Target, a bacterial protein containing a pyridoxamine 5'-phosphate oxidase N-terminal domain: MTLDPQVDHRLRTEQNLWLATVRPNGTPHLVAIWFVWVAEKIYLCTGGDSVKVRNLTQNPQVSLALEDGTRPIVIEGLARPIDHPPAAVVDEFQRKYAWNIAGDDTYTQVIEIEPKRIRA

Starting binder, a 124-residue nanobody: QVQLQESGGGLVQPGGSLRLSCAASGRTFDFGREGWFRQAPGKGREFVASIDISEGDTDYTDSVKGRFTISRDNAKNTMYLQMNNLKPEDTATYYCARVSVDVPPRIPRFYDHWGQGTQVTVSS

Folding the sequences together gives this model.
Amino acid sequence: MTLDPQVDHRLRTEQNLWLATVRPNGTPHLVAIWFVWVAEKIYLCTGGDSVKVRNLTQNPQVSLALEDGTRPIVIEGLARPIDHPPAAVVDEFQRKYAWNIAGDDTYTQVIEIEPKRIRA
Amino acid sequence: QVQLQESGGGLVQPGGSLRLSCAASGRTFDFGREGWFRQAPGKGREFVASIDISEGDTDYTDSVKGRFTISRDNAKNTMYLQMNNLKPEDTATYYCARVSVDVPPRIPRFYDHWGQGTQVTVSS
């Protein structure tokens, strides 16, 4: 997968994305969330008992969009919970948000998203 | 945009109770998170409690568990903090805060909107 450098830059610098997951009844769920872009994957860190984590555990198909619809970046991918994020992911959350995810007592679930299609 | 206004603070004896309110007005959202933070003189803002606006799940700092209860009246767009069995160490200015993005609930700098604060004083 060849990535436009401008798309790579925006994924490293923009603060929020919209995450779409599918509920068990087939209806969509949509939330704004922080993310990092590391080794061509998207990483999220959130509450393990949240609606989004329950949804993606049952149906790993997700869609993501950055905020600016006039310069769209849309990602379709597969999400999975992981227990041990790579050190580079912990470091990138610290750089981007001043947030040490390894030390967070509340938000303990890291989600790894493998992009299958990036549309820009 | 969103305006937050706390009320219900005051002076109370140890063991007493107070109920704080945080009324939200202006451009509000029916999702996201609301929280209570407190600040004693010479200290930083400390997390007290939070509630998810749509799902209702709650989080409390350890020192207030079993004594404080956070709740929300969605029709009034108002969050409450019932504080029972108050102790001198609960003395602080209490702030309500709100955020729409899914961020960790206990970190003050992650909240976008803040009230002006209400004083709670617990004196023996």

The site combined the target's strand residues A32, I33 and T46, its helical V51 and K52, and its aromatic loop residues W34, W99 and Y107. The nanobody engaged it mainly through CDR3, between V101 and F110, while E55 in CDR2 rested against target V51. Numbering here runs sequentially along each chain, not by an antibody scheme, and residues belong to the binder unless assigned to the target. All structures and binding changes came from computer prediction, with nothing measured at the bench.

The first variant carried S54E in CDR2, and its predicted effect was positive. Serine had made no consistent contact, whereas glutamate just reached target R23 and H29. In CDR3, R109 also gained a hydrogen bond to the backbone of target Y97. An acid near the target's arginine may have offered some attraction, though such light contact was thin evidence. This variant became the running best.

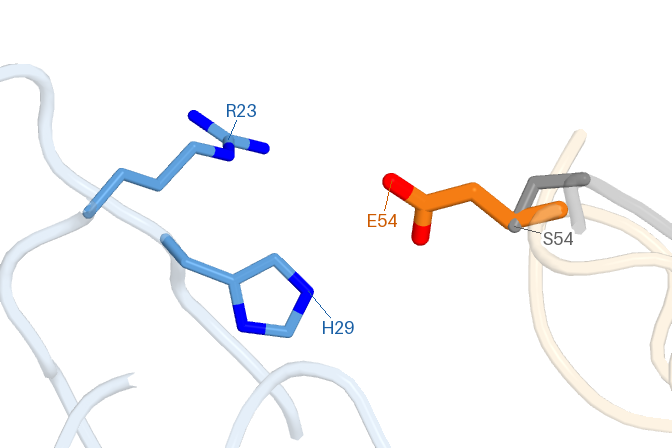
S54E beside target R23 and H29, with the old side chain in gray, the new one in orange and target residues in blue. In every panel, a dashed line is a polar contact in that particular model; the text goes by what most predictions agree on, which may be fewer bonds.

E54Q, D102Y and R109I together were predicted to diminish binding sharply. The variant could not be placed reliably on the target, so only the old contacts offered clues. D102 in CDR3 had formed a salt bridge with target K52 and hydrogen bonds to target T46 and Y107, while R109 had bonded to the backbone of target Y97 and A98. Losing these polar side chains was a plausible cause, but no single swap could be blamed.

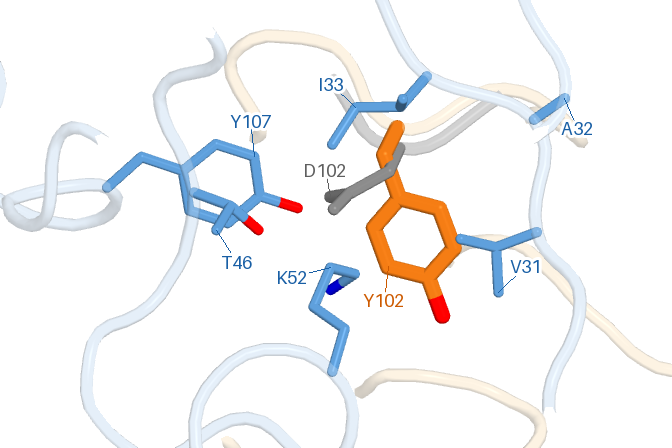
D102Y among target I33, T46, K52 and Y107.

Combining E54K with the CDR3 swaps P105L and F110Y was expected to hurt badly. No dependable bound structure emerged. In the running best, P105 had lain against target T106 and Y107, and F110 against target W34 and W99. The swaps could have disturbed either patch of packing or put a positive charge near target R23, and these possibilities could not be separated.

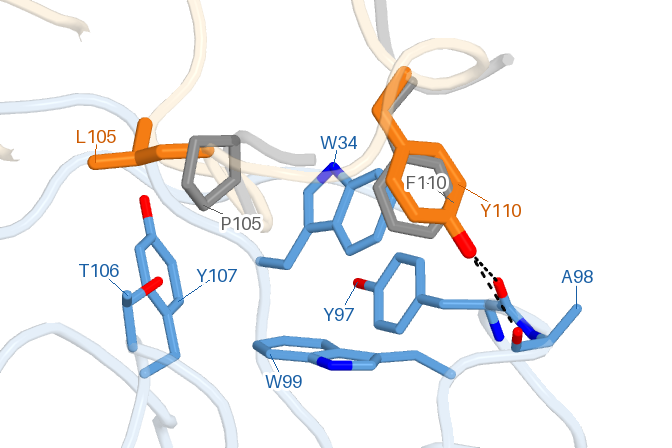
F110Y and P105L with target W34, W99, T106 and Y107.

For E55L with D102N, the predicted effect was negative. Position 55 traded target V51 for target D49 and S50. Asparagine at 102 kept the hydrogen bond to target T46, but lost the salt bridge to target K52, the backbone pairing with target A32 and the hydrogen bond to target Y107. V103 and P104 also let go of that tyrosine, while D52 picked it up and F31 met target V31. The pattern suggested that the nanobody had shifted into a less favorable position.

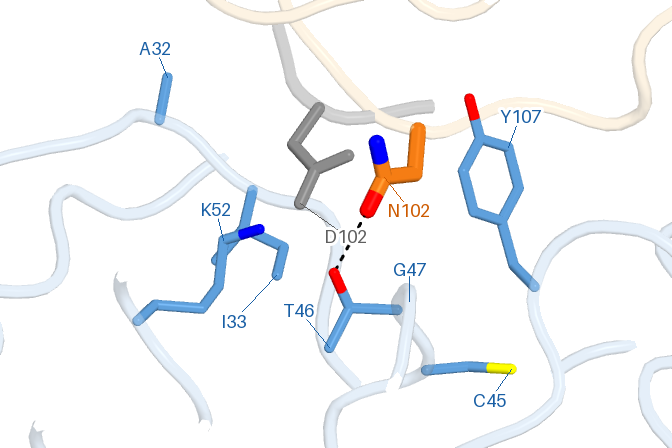
D102N surrounded by target A32, T46, K52 and Y107.

V103M, alone in CDR3, was predicted to diminish binding. Like valine, methionine lay against target W34 and made a backbone hydrogen bond to target Y107. D102 gained backbone pairing with target W34 and D59 met target T106, but P104 came away from target Y107. The longer side chain may have fitted awkwardly in the loop as it then stood, although the contacts gave no clear explanation.

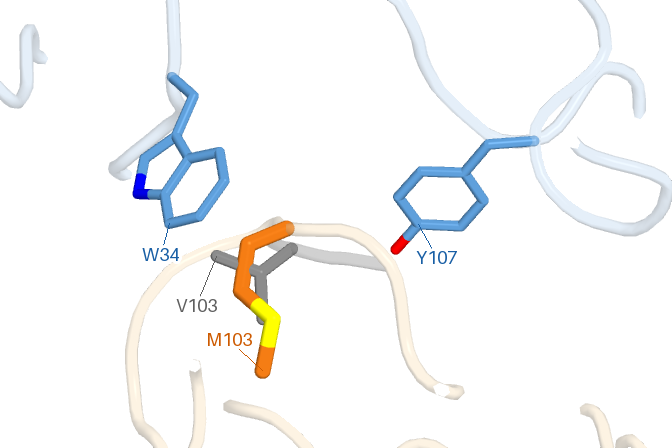
V103M next to target W34 and Y107.

The neighboring swap P104V had a strongly negative predicted effect. Proline had nestled against target W99 and Y107, and with valine the complex had no trustworthy arrangement. A proline ring both restricts the backbone and packs well against aromatic faces, so valine probably failed to preserve the loop's shape, its fit, or both, despite being similar in size.

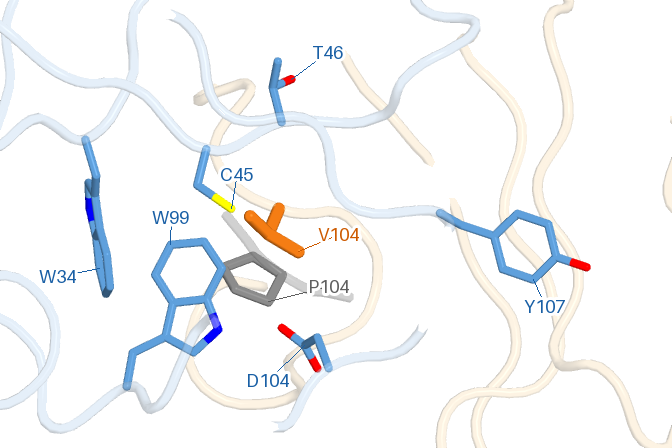
P104V with target W34, W99 and Y107.

D59Q in CDR2 and R106K in CDR3 were expected to help. Both original residues had only grazed target T106. Glutamine now packed against that threonine, and lysine formed a salt bridge with target D105. Removing a negative charge and repositioning a positive one plausibly suited this acidic target loop, though neither swap was tested alone. Both joined E54 in the running best.

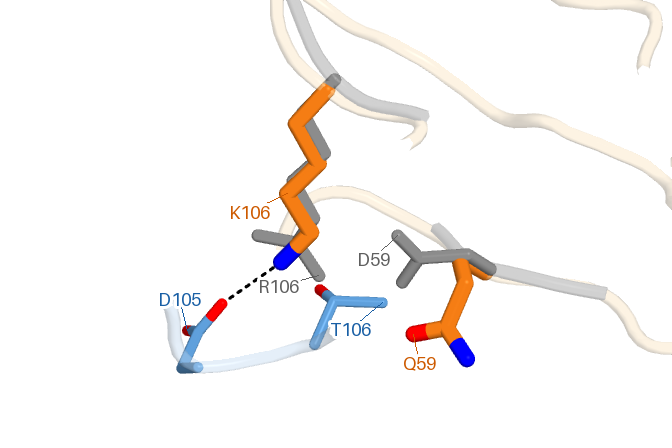
R106K and D59Q beside target D105 and T106.

Pairing R33I in CDR1 with V103M gave a negative predicted effect. Arginine had hydrogen-bonded to target Y107, which isoleucine only brushed. M103 kept valine's contacts, and D102 and P104 gained contacts with target W34, but P105 left target T106 and R109 stopped packing against target A98. The lost hydrogen bond may have mattered, but V103M had already fared poorly alone, so the role of R33I remained uncertain.

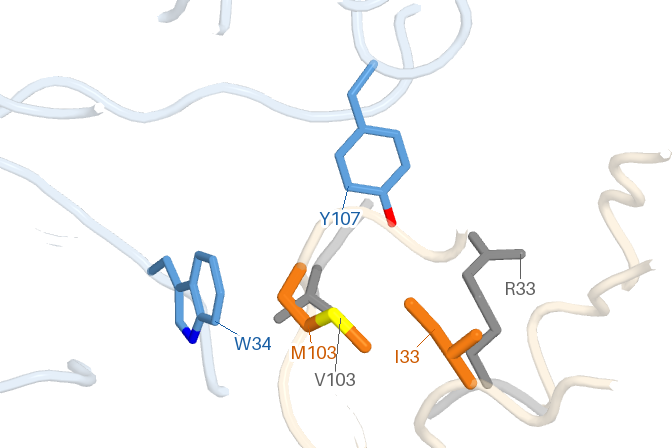
V103M and R33I with target W34 and Y107.

V103M with I107L, both in CDR3, was predicted to diminish binding greatly. Isoleucine had lightly touched target W99, and leucine found no stable partner. Methionine again preserved valine's contacts, with D102 and P104 engaging target W34. K106 gained packing against target T106, while R109 lost its packing against target A98. These modest changes did not account for so large a drop.

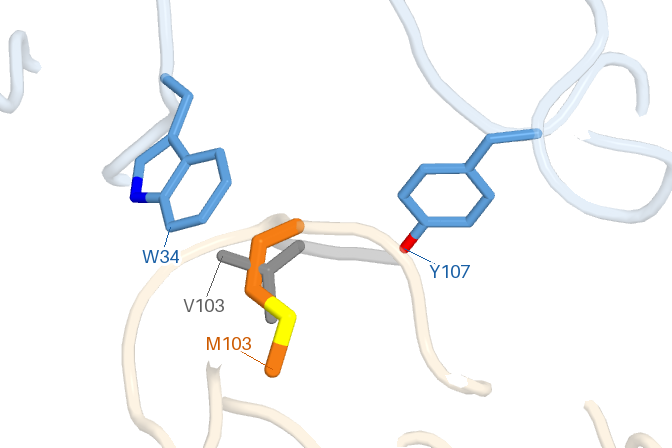
V103M shown against target W34 and Y107.

The combination of V103M, I107L and F110G was predicted to boost binding. Phenylalanine had covered target W34 and W99; glycine scarcely reached the former, and L107 now packed against both. M103 stayed on target W34, joined by P104 packing and D102 backbone pairing. P104 lost target Y107, and R109 lost its hydrogen bond to target A98.

Only F110G distinguished this variant from the preceding one, so it made the difference in this setting. Removing the ring probably gave leucine room to reach the tryptophans, or let the loop bend to accommodate the other swaps. That did not show that glycine would help alone. All three swaps entered the running best.

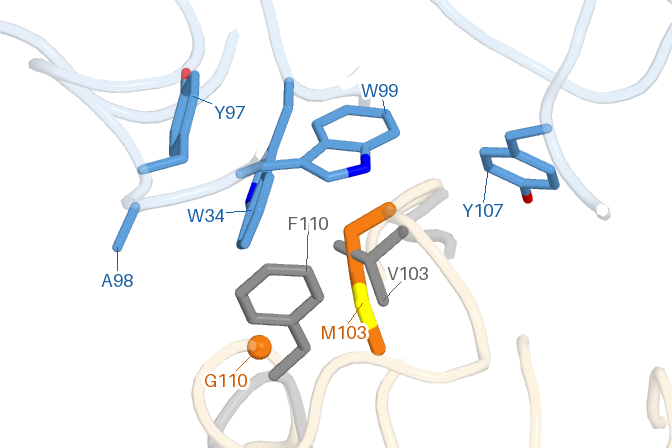
V103M and F110G near target W34, W99 and Y107.

P105I with R109F was expected to hurt severely. Isoleucine kept proline's contact with target T106 but not with target Y107. Phenylalanine, whose side chain cannot donate a hydrogen bond, gave up arginine's hold on target Y97 and A98 and settled against target W34, which L107 vacated. The new ring may have competed with leucine for that surface, though the loss of proline could have contributed as much.

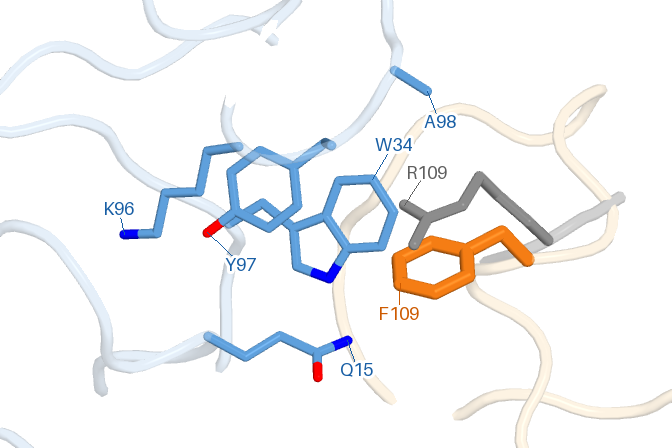
R109F with target W34, Y97 and A98.

Tested by itself, D102Y had a negative predicted effect. Tyrosine retained the backbone pairing with target A32 and W34 and packed against target V31, I33 and K52. Gone were the salt bridge to target K52 and the hydrogen bonds to target T46 and Y107. This pocket appeared to prefer a compact carboxylate that satisfied its polar groups over a large ring.

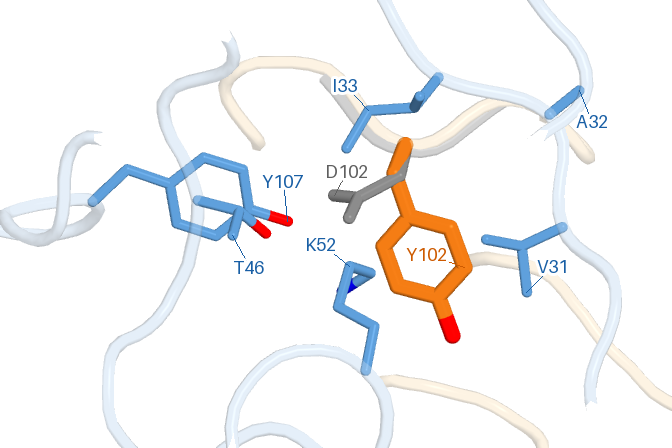
D102Y alongside target V31, I33, T46, K52 and Y107.

R33I together with Q59Y was expected to help. By this stage R33 had no lasting target contact, so isoleucine, which skimmed target Y107, sacrificed no hydrogen bond to it. Tyrosine at 59 kept the packing against target T106 and extended it to target Y107. Elsewhere, E55 gained target S50, M103 lost its backbone bond to target Y107, P105 left target T106, and framework D62 approached the like-charged target D105. The added aromatic packing may have outweighed the costs, but the swaps were not separated. Both were carried into the running best.

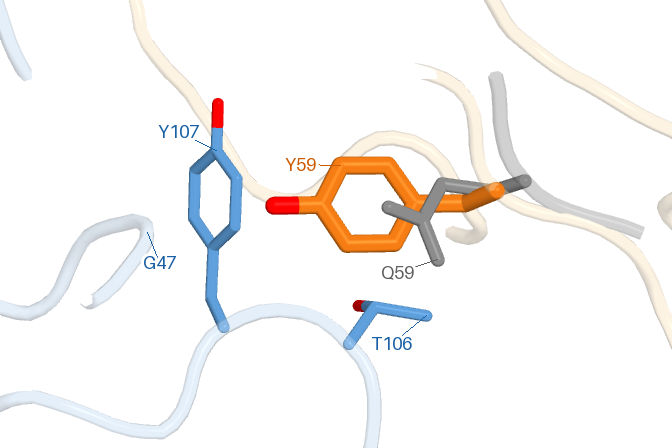
Q59Y near target G47, T106 and Y107.

The predicted effect of D102N with P105S was strongly negative. Asparagine preserved aspartate's packing and hydrogen bonds, losing just the salt bridge to target K52. Serine made no steady contact where proline had rested on target Y107, and Y59 also slipped off that ring, although M103 regained its backbone bond there. The missing charge and the thinner packing were both credible causes.

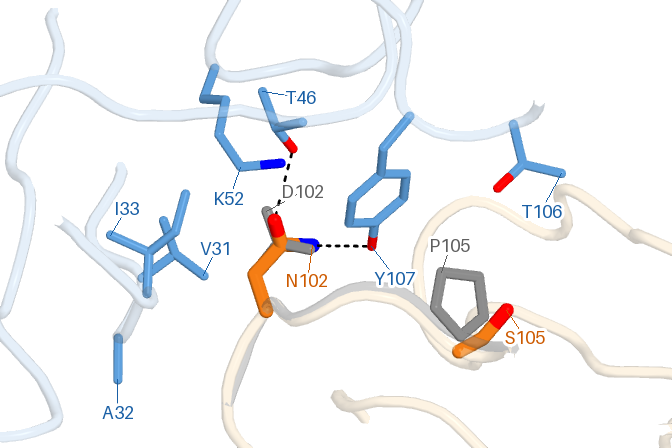
D102N and P105S with target T46, K52, T106 and Y107.

D57E in CDR2 with R109K was predicted to leave binding essentially unchanged. Aspartate had made glancing contact with target S50, while the longer glutamate came near the negative charge of target D49. Lysine remained loosely beside target Y97 and A98, without arginine's hydrogen bond. Both changes looked mildly unfavorable, so the neutral result suggested that this bond was dispensable here. The running best was retained.

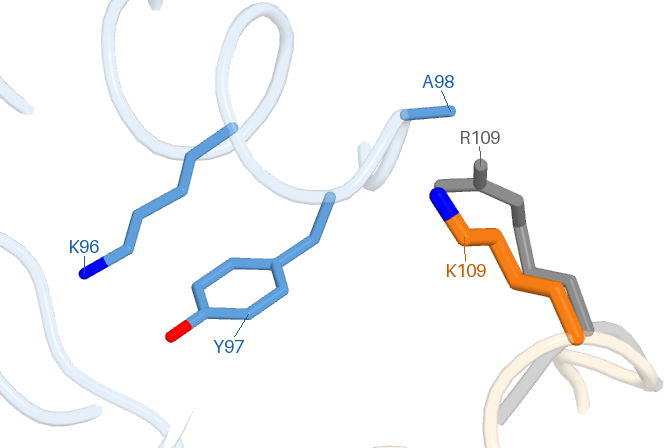
R109K beside target K96, Y97 and A98.

P105L on its own was expected to hurt. Leucine still packed against target Y107, as proline had, but Y59 lost its contact with that residue. Since the same loss had accompanied the small serine, bulk alone seemed an incomplete explanation. More likely, proline held the loop in a shape that let positions 105 and 59 share the target's tyrosine.

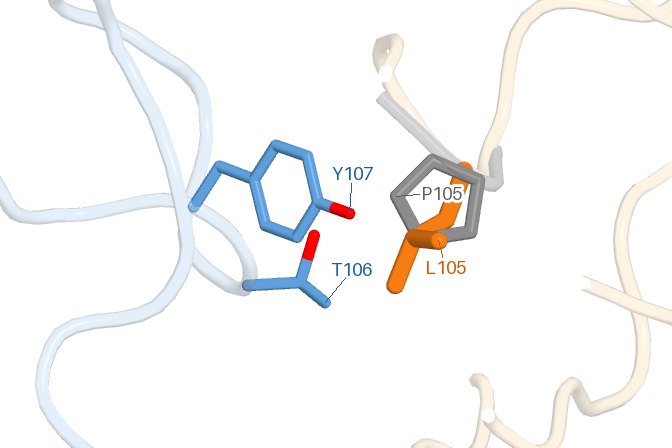
P105L next to target T106 and Y107.

The best design overall was the variant that added R33I and Q59Y. Relative to the start it carried R33I, S54E, D59Y, V103M, R106K, I107L and F110G, and it was predicted to bind far better, with a confidently modelled interface.

Its sequence: QVQLQESGGGLVQPGGSLRLSCAASGRTFDFGIEGWFRQAPGKGREFVASIDIEEGDTYYTDSVKGRFTISRDNAKNTMYLQMNNLKPEDTATYYCARVSVDMPPKLPRGYDHWGQGTQVTVSS

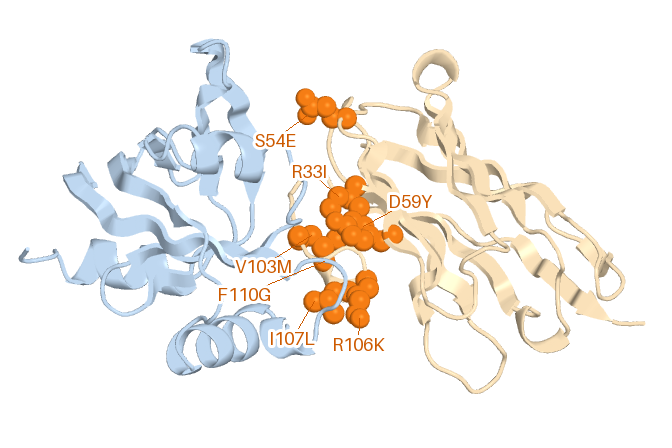
The whole final complex, with the target in pale blue, the binder in pale orange and side chains that differ from the start as orange spheres.

Against this target, the predictions favored a CDR3 anchored by aspartate at 102, pairing its backbone with target A32 and W34 while its side chain engaged target T46, K52 and Y107. Around it they favored nonpolar packing: V101 against target A32 and I33, M103, P104 and L107 over the target's W34 and W99, and P105 against target Y107. Methionine at 103 and leucine at 107 paid off only in combination with glycine at 110, so the three are best treated as a set. At the edges, the preferred design had tyrosine at 59 against target T106 and Y107, lysine at 106 opposite target D105, and E55 on target S50 and V51. Either arginine or lysine appeared acceptable at 109.

The predictions argued against neutral or bulky residues at 102, against replacing either proline, and against methionine at 103 while phenylalanine remained at 110. Hydrophobic residues at 109 also looked unpromising, although they were tried only alongside other swaps.